# Edits to a nanobody directed at ribosomal silencing factor RsfS

The surface covered by the nanobody lay on ribosomal silencing factor RsfS from Alphaproteobacteria. It spanned a set of strands, the neighboring loops and a helical region, and it mixed aromatic and aliphatic side chains with several acidic ones.

Target sequence: MHRLVMTSLDDDQAVEAVSIPLAGKSSIADYMVIASGRSTRQVASMATKLAEKIKAECGCIVRIEGLPAADWVLLDAGDIIIHLFRPEVRSFYNLERMWQFGEAPAASAATPQA

Starting nanobody (VHH) sequence: QVQLVESGGGLVQAGGSLRLSCAASGSLDSKYALGWYRQAPGKQRELVAAINGNGKAHYADSVKGRFTISRDNAKNTVYLQMNSLKPGDTAVYYCNLKDLSSVLLKAYWGQGTQVTVSS

In silico complex, binder last:
Amino acid sequence: MHRLVMTSLDDDQAVEAVSIPLAGKSSIADYMVIASGRSTRQVASMATKLAEKIKAECGCIVRIEGLPAADWVLLDAGDIIIHLFRPEVRSFYNLERMWQFGEAPAASAATPQA
Amino acid sequence: QVQLVESGGGLVQAGGSLRLSCAASGSLDSKYALGWYRQAPGKQRELVAAINGNGKAHYADSVKGRFTISRDNAKNTVYLQMNSLKPGDTAVYYCNLKDLSSVLLKAYWGQGTQVTVSS
Repeated sequence: MHRLVMTSLDDDQAVEAVSIPLAGKSSIADYMVIASGRSTRQVASMATKLAEKIKAECGCIVRIEGLPAADWVLLDAGDIIIHLFRPEVRSFYNLERMWQFGEAPAASAATPQA
Repeated sequence: QVQLVESGGGLVQAGGSLRLSCAASGSLDSKYALGWYRQAPGKQRELVAAINGNGKAHYADSVKGRFTISRDNAKNTVYLQMNSLKPGDTAVYYCNLKDLSSVLLKAYWGQGTQVTVSS
């Protein structure tokens, strides 16, 4: 599943796709994937294509939130959580700071460190 | 579970001002991003303004310079100051909270408050 997700985002020309392993940070999923689209149309298209591919290959139901606005789209594929953003929205939420740098809530710390 | 209650909507003439308030049932700390969305009849819901736990604000281009978002963590309240209102600002305004410490970016929504701008 993880390789499928990363390949699909690359094929759709996602901007700055990153994968964050959640081991030791959260038991909800194995990975959090974050990527950007250059437009709301690209964000929506990437989300729809991902959900179809995951269902077809893995038989997994994917929950999608954030359509049709597509300034932020969340895909919950169970083992992988995918966040697709427009670039300005991605910078505003800054999930990489929370999850990539060890500021995750596994220690119940909610305050980001600068 | 967080509950959000909007207030401050109403009828106002073009060029006027309104201040929307959104009271949260829980503590507002740096792990929450708060925002205002609006939905006009027959339109899709759109982001108006958002403020993160560090106090950075983001605005839709259509409201930059006219609207200001702020948060008062001591009162568990977020505000939207709306100045120089136009008839095109007429919509139901929704308060939104996103839990940035949630892997799923869990979101909570208020029930909305009507803003009507007459010409």

All structures and effects on binding were computed, and none was measured. Residues are numbered sequentially along each chain, without an antibody numbering scheme. Each design was made from and compared with the parent, meaning the best design up to that point. Edits always refer to the binder, whose variable loops are CDR1, CDR2 and CDR3.

(1) A33E/K56G/S101G, with one edit each in CDR1, CDR2 and CDR3, ranked worse than the starting nanobody. The edits added an acid, removed a base and introduced flexible glycines. Neither sequence could be placed reliably on the target, so contacts offered no explanation. The starting design remained the parent.

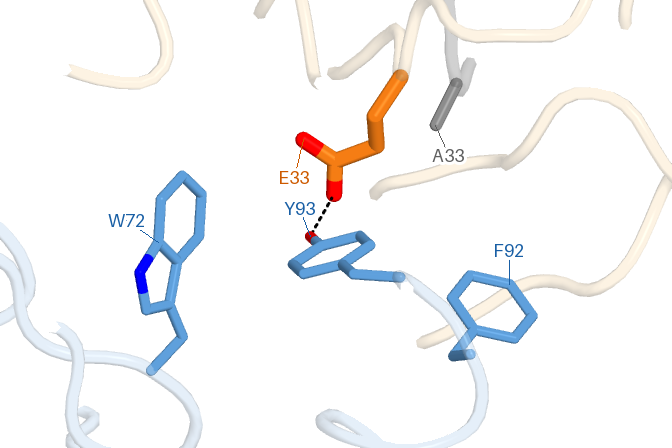
Binder edit A33E is shown with target W72, F92 and Y93, with the old side chain in gray, the new one in orange and target residues in blue. Only one of the repeated predictions is pictured each time, with dashes for its possible hydrogen bonds; the discussion ignores those that don't recur across predictions.

(2) S30Q/L100S/L104G, in CDR1 and CDR3, was predicted to impair binding. Replacing two CDR3 leucines with serine and glycine may have removed useful nonpolar surface, but the binding geometry was uncertain both before and after. The edits were discarded.

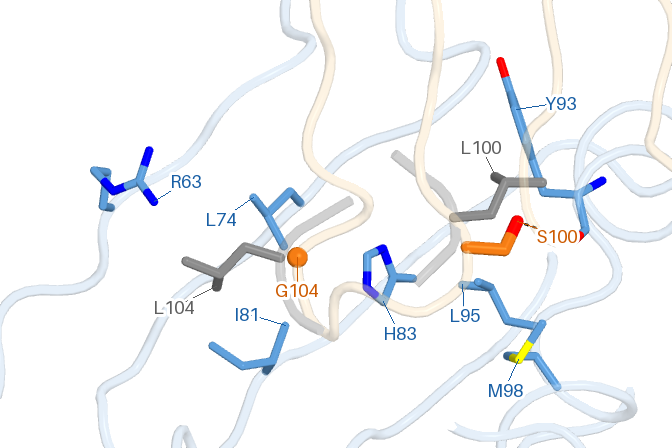
Binder edits L100S/L104G are shown with target residues including L74, I81, Y93 and M98.

(3) A107Q, in CDR3, was predicted to improve binding. The nanobody now adopted a credible pose, in which Q107 just grazed target E65. A glutamine amide can reach and hydrogen-bond to a carboxylate where alanine cannot, although so faint a contact did not fully explain the gain. This design became the parent.

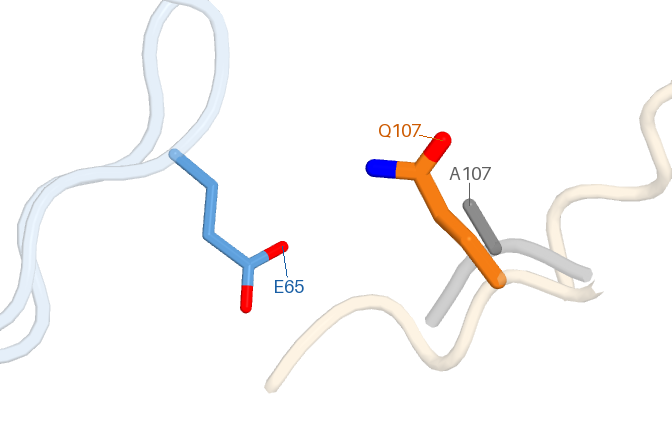
Binder edit A107Q is shown with target E65.

(4) With N54D/A57N/V103Q, predicted affinity increased. In CDR2, position 54 had no persistent target contact and position 57 only brushed target F92, before and after. In CDR3, V103 had rested against target I28, I81 and W99. Q103 kept W99, met target M32, hydrogen-bonded to target S26 and made a backbone hydrogen bond to target H83. Binder framework residue Y37 gained packing against target A69 and D71 and a hydrogen bond to the latter, while binder K31 and L104 lost target M98 and D76, respectively. The polar reach of Q103 was a plausible contributor, though this design did not isolate it. All three edits were carried forward.

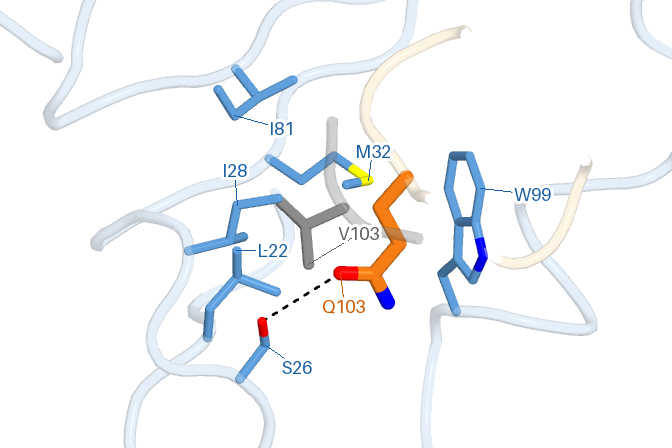
Binder edit V103Q is shown with target residues including S26, I28, M32 and W99.

(5) N57S/L104S/L105I ranked far worse than the parent. Position 57 stayed at the margin of target F92. In CDR3, L104 had packed against target I28 and I81, whereas the small, polar serine only skimmed target L74 and D76. I105 retained target W72 and L74 but exchanged E65 for H83 and L95. Binder Y37 and Q103 also lost some packing, while binder K31 regained target M98. Reduced nonpolar burial at 104 and altered branching at 105 could each have contributed.

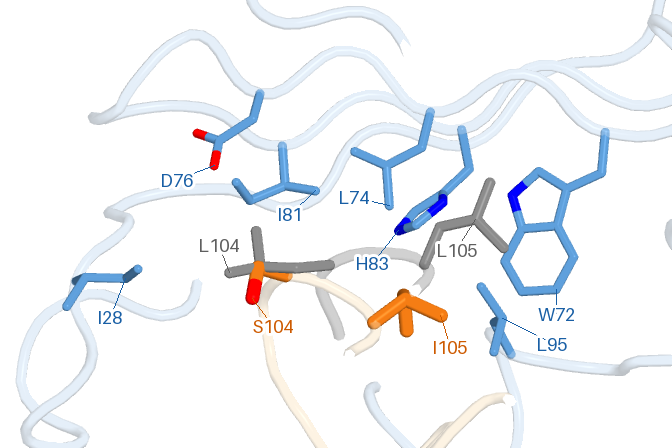
Binder edits L104S/L105I are shown with target residues including I28, W72, L74 and I81.

(6) L105N, in CDR3, was computed to be strongly unfavorable. Leucine had lain against target E65, W72 and L74, all on strands, and asparagine kept only W72 and L74. The two side chains have similar branching, so the penalty probably reflected a shorter, polar group placed against a largely hydrophobic patch.

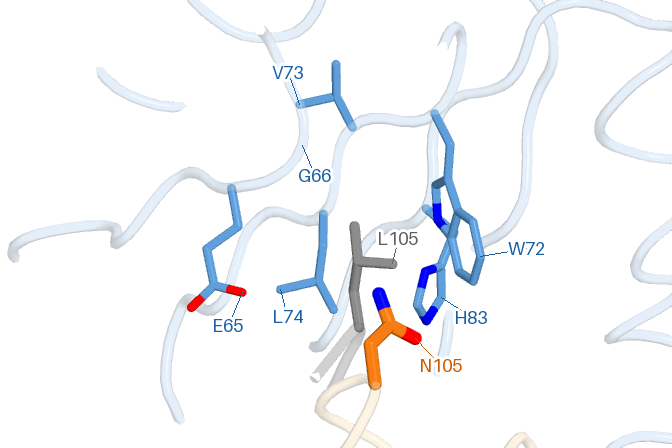
Binder edit L105N is shown with target residues including E65, W72 and L74.

(7) For L100N/S102G/L105F, all in CDR3, predicted affinity was much lower. In the parent, L100 had contacted target W72, Y93 and M98, L105 had occupied the adjoining strand patch, and S102 had made no lasting contact. The variant had no reliable pose. Polarity at 100, flexibility at 102 and bulk at 105 were all possible causes.

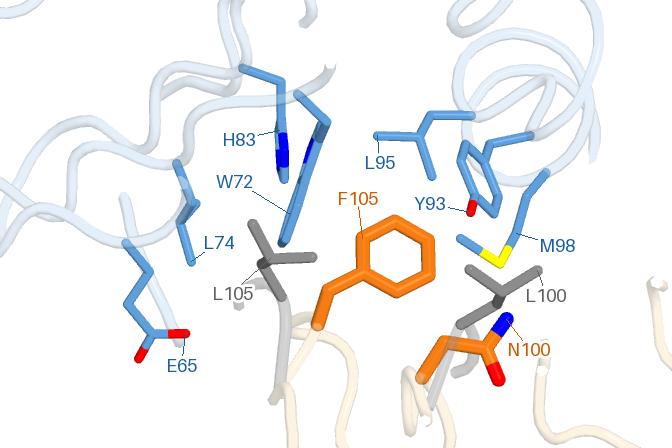
Binder edits L100N/L105F are shown with target residues including W72, L74, Y93 and M98.

(8) Q103V/L104R/L105P, in CDR3, was predicted to impair binding. V103 packed against target L22, M32, I81 and W99 but lacked the hydrogen bonds of glutamine. R104 kept target I81, lost I28, and formed a salt bridge with target D76 and a hydrogen bond to the backbone of target G78. It also approached the like-charged target R63. P105 touched target W72 and H83, giving up E65 and L74. The salt bridge apparently did not offset the lost interactions and possible repulsion.

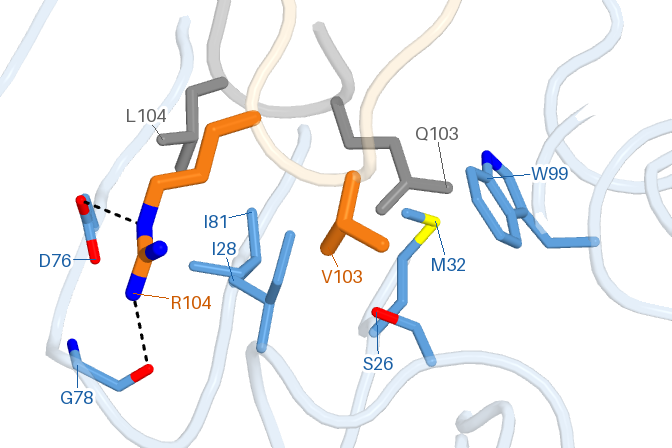
Binder edits Q103V/L104R are shown with target residues including S26, D76, G78 and W99.

(9) With I51V/K98L/L104M, predicted affinity decreased sharply. In the parent, CDR2 residue I51 had lightly touched target F92, while in CDR3, K98 had lain against target W72 and Y93 and L104 against target I28 and I81. Lysine can suit aromatic rings through both its methylene chain and its charge, so its loss may have mattered. The variant could not be positioned with confidence, leaving the cause unresolved.

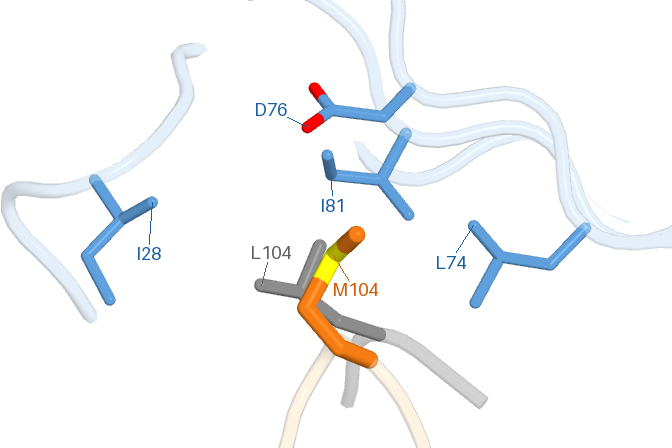
Binder edit L104M is shown with target I28, L74, D76 and I81.

(10) I51M/L104I/L105W, in CDR2 and CDR3, ranked far worse. M51 still grazed target F92, I104 kept target I28 and I81, and W105 kept target E65, W72 and L74 while adding a hydrogen bond to target H83. These contacts did not account for the drop, although the large indole or the β-branched isoleucine may have fitted poorly.

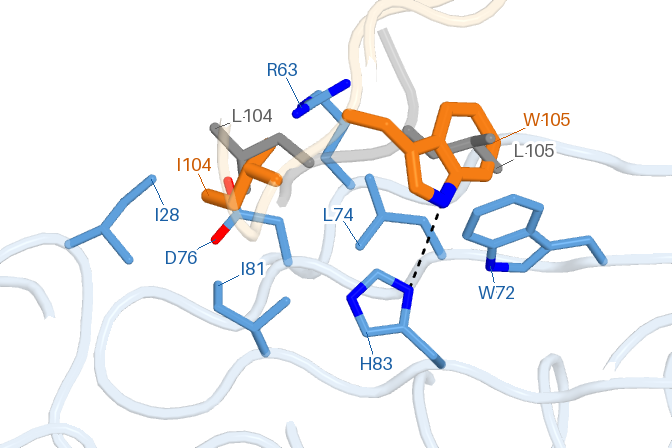
Binder edits L104I/L105W are shown with target residues including I28, W72, I81 and H83.

(11) A33F/L104G/L105Y was predicted to impair binding severely. The small CDR1 residue A33 had sat against target Y93, and the two CDR3 leucines had covered hydrophobic residues including target I81, W72 and L74. No dependable pose emerged for the variant. Crowding by the new rings and removal of the side chain at 104 were plausible but inseparable explanations.

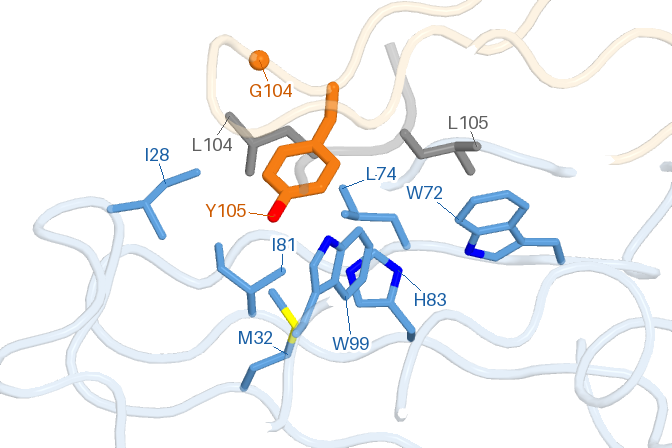
Binder edits L104G/L105Y are overlaid on the parent's pose, with target residues including I28, W72, L74 and I81.

(12) Q103V, which restored the original CDR3 residue, was computed to be unfavorable. Valine packed against target L22, I28 and W99, but the hydrogen bonds to target S26 and H83 and the contact with M32 disappeared. Binder Y37, L47 and L105 also lost packing against target A69, D71 and E65, respectively. This single reversal supported a contribution from Q103 to the gain in design 4.

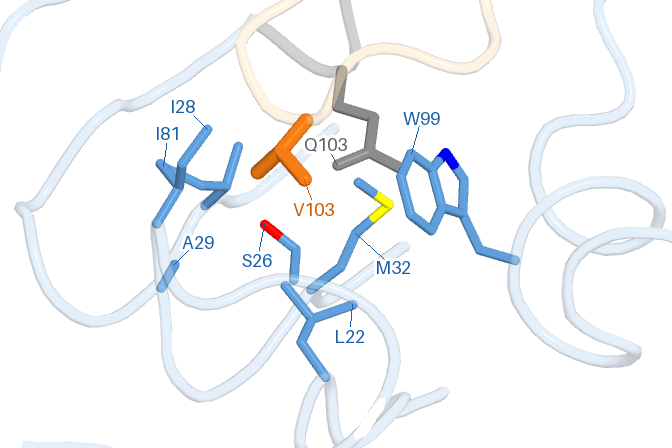
Binder edit Q103V is shown with target residues including L22, S26, I28 and W99.

(13) For I51L/N57R/H58Y, all in CDR2, predicted affinity was far lower. Positions 51 and 57 remained marginal to target F92, and Y58 met target E88 and F92 as histidine had. In CDR3, however, Q103 lost target M32 and its backbone hydrogen bond to target H83, and L105 lost target E65. The local contacts did not explain the result, but the distant changes suggested a shift in how the nanobody sat.

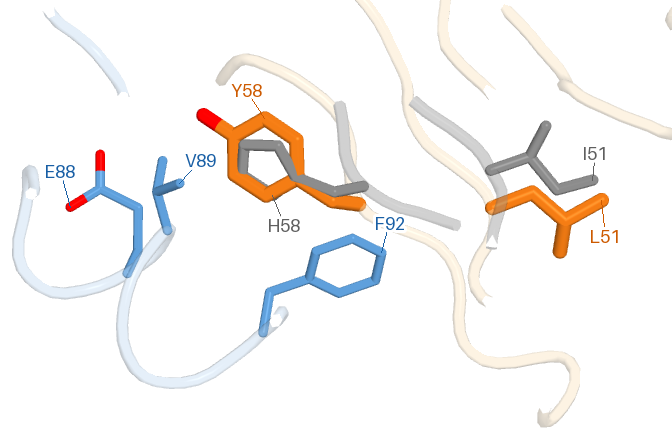
Binder edits I51L/H58Y are shown with target E88, V89 and F92.

(14) N52I, in CDR2, left predicted affinity essentially unchanged. Asparagine had packed against target F92, and isoleucine reached both F92 and Y93. The position seemed to accept either a polar or a nonpolar side chain, with no evident benefit from the added contact. The parent was retained.

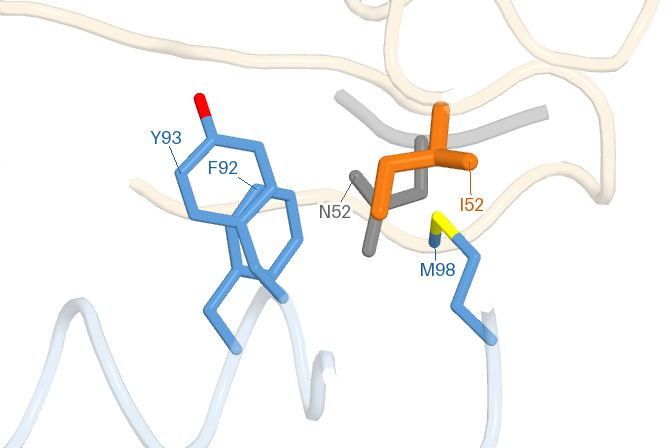
Binder edit N52I is shown with target F92, Y93 and M98.

(15) Q103T, in CDR3, ranked worse. Threonine preserved a hydrogen bond to target S26 and packed against S26, I28 and W99, but no longer engaged target M32 or H83. Binder Y37 lost packing against target A69 and D71, and binder L105 lost target E65. Bonding to S26 thus appeared insufficient. As with valine, a short, β-branched side chain may have altered the fit elsewhere.

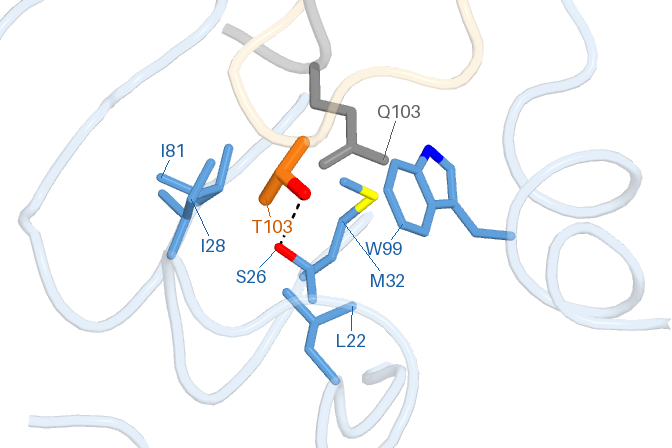
Binder edit Q103T is shown with target residues including S26, I28, M32 and W99.

(16) With K31S/H58L/L104M, predicted affinity was higher. Position 31, in CDR1, had no stable target contact in either form. In CDR2, L58 kept target E88 and F92 and added V89, a suitable partner for an aliphatic side chain. In CDR3, the flexible M104 kept target I81 and traded I28 for L74 and D76. Binder Q103 lost target M32 and the backbone hydrogen bond to target H83, suggesting that neither was essential. Better nonpolar packing at 58 or 104 may have produced the gain, but no edit was tested alone. All three were kept.

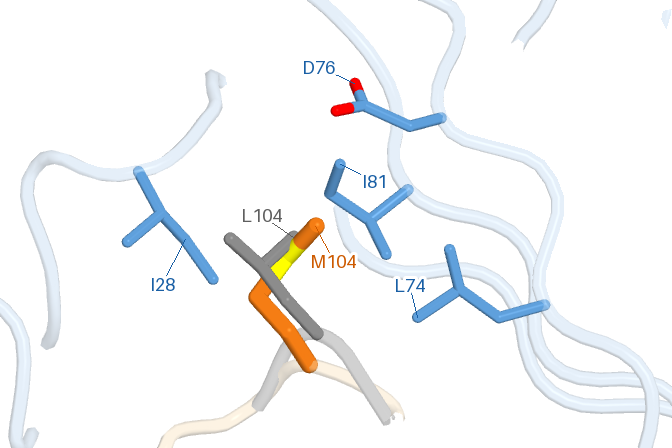
Binder edit L104M is shown beside target I28, L74, D76 and I81.

Design 16 was the best overall and ranked far better than the start, with a confidently predicted interface. It carried K31S/N54D/A57N/H58L/V103Q/L104M/A107Q.

Final nanobody sequence: QVQLVESGGGLVQAGGSLRLSCAASGSLDSSYALGWYRQAPGKQRELVAAINGDGKNLYADSVKGRFTISRDNAKNTVYLQMNSLKPGDTAVYYCNLKDLSSQMLKQYWGQGTQVTVSS

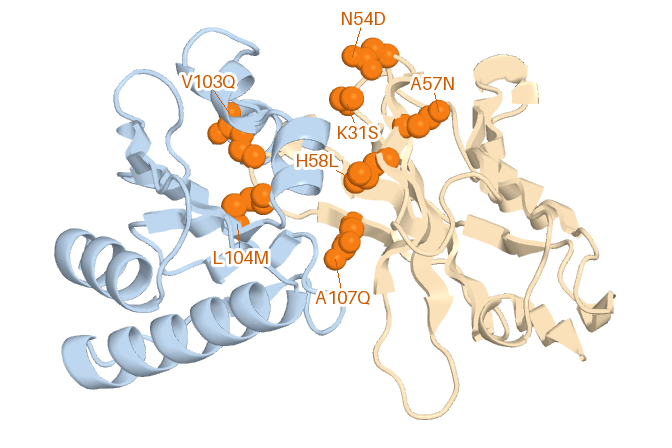
The whole final complex is shown with the target in pale blue, the binder in pale orange and side chains that differ from the start as orange spheres.

Against this target, the predictions favored a CDR3 that combined medium-sized hydrophobic side chains with long polar ones. Binder L100 and K98 lay against target W72 and Y93, while binder M104 and L105 covered the strand surface around target W72, L74 and I81. Binder Q103 and Q107 hydrogen-bonded to target S26 and E65, respectively. Single edits supported leucine at 105 and glutamine at 103 and 107 most directly. Outside CDR3, binder A50, N52, K56 and L58 gathered around target F92, with isoleucine also tolerated at 52, and the small binder A33 met target Y93. Framework residues Y37, Q44 and L47 engaged the target loop bearing P68, A69 and D71.

The predictions disfavored asparagine at binder position 105 and short, β-branched residues at 103. Every other replacement of L105, including the aromatic ones, also occurred in a design that ranked worse, as did small polar residues at 100 and glycine or serine at 104, although these always accompanied other edits. An added salt bridge or hydrogen bond did not by itself ensure higher predicted affinity. The favored designs preserved aliphatic packing on the target's strands and placed polar groups where polar partners were within reach.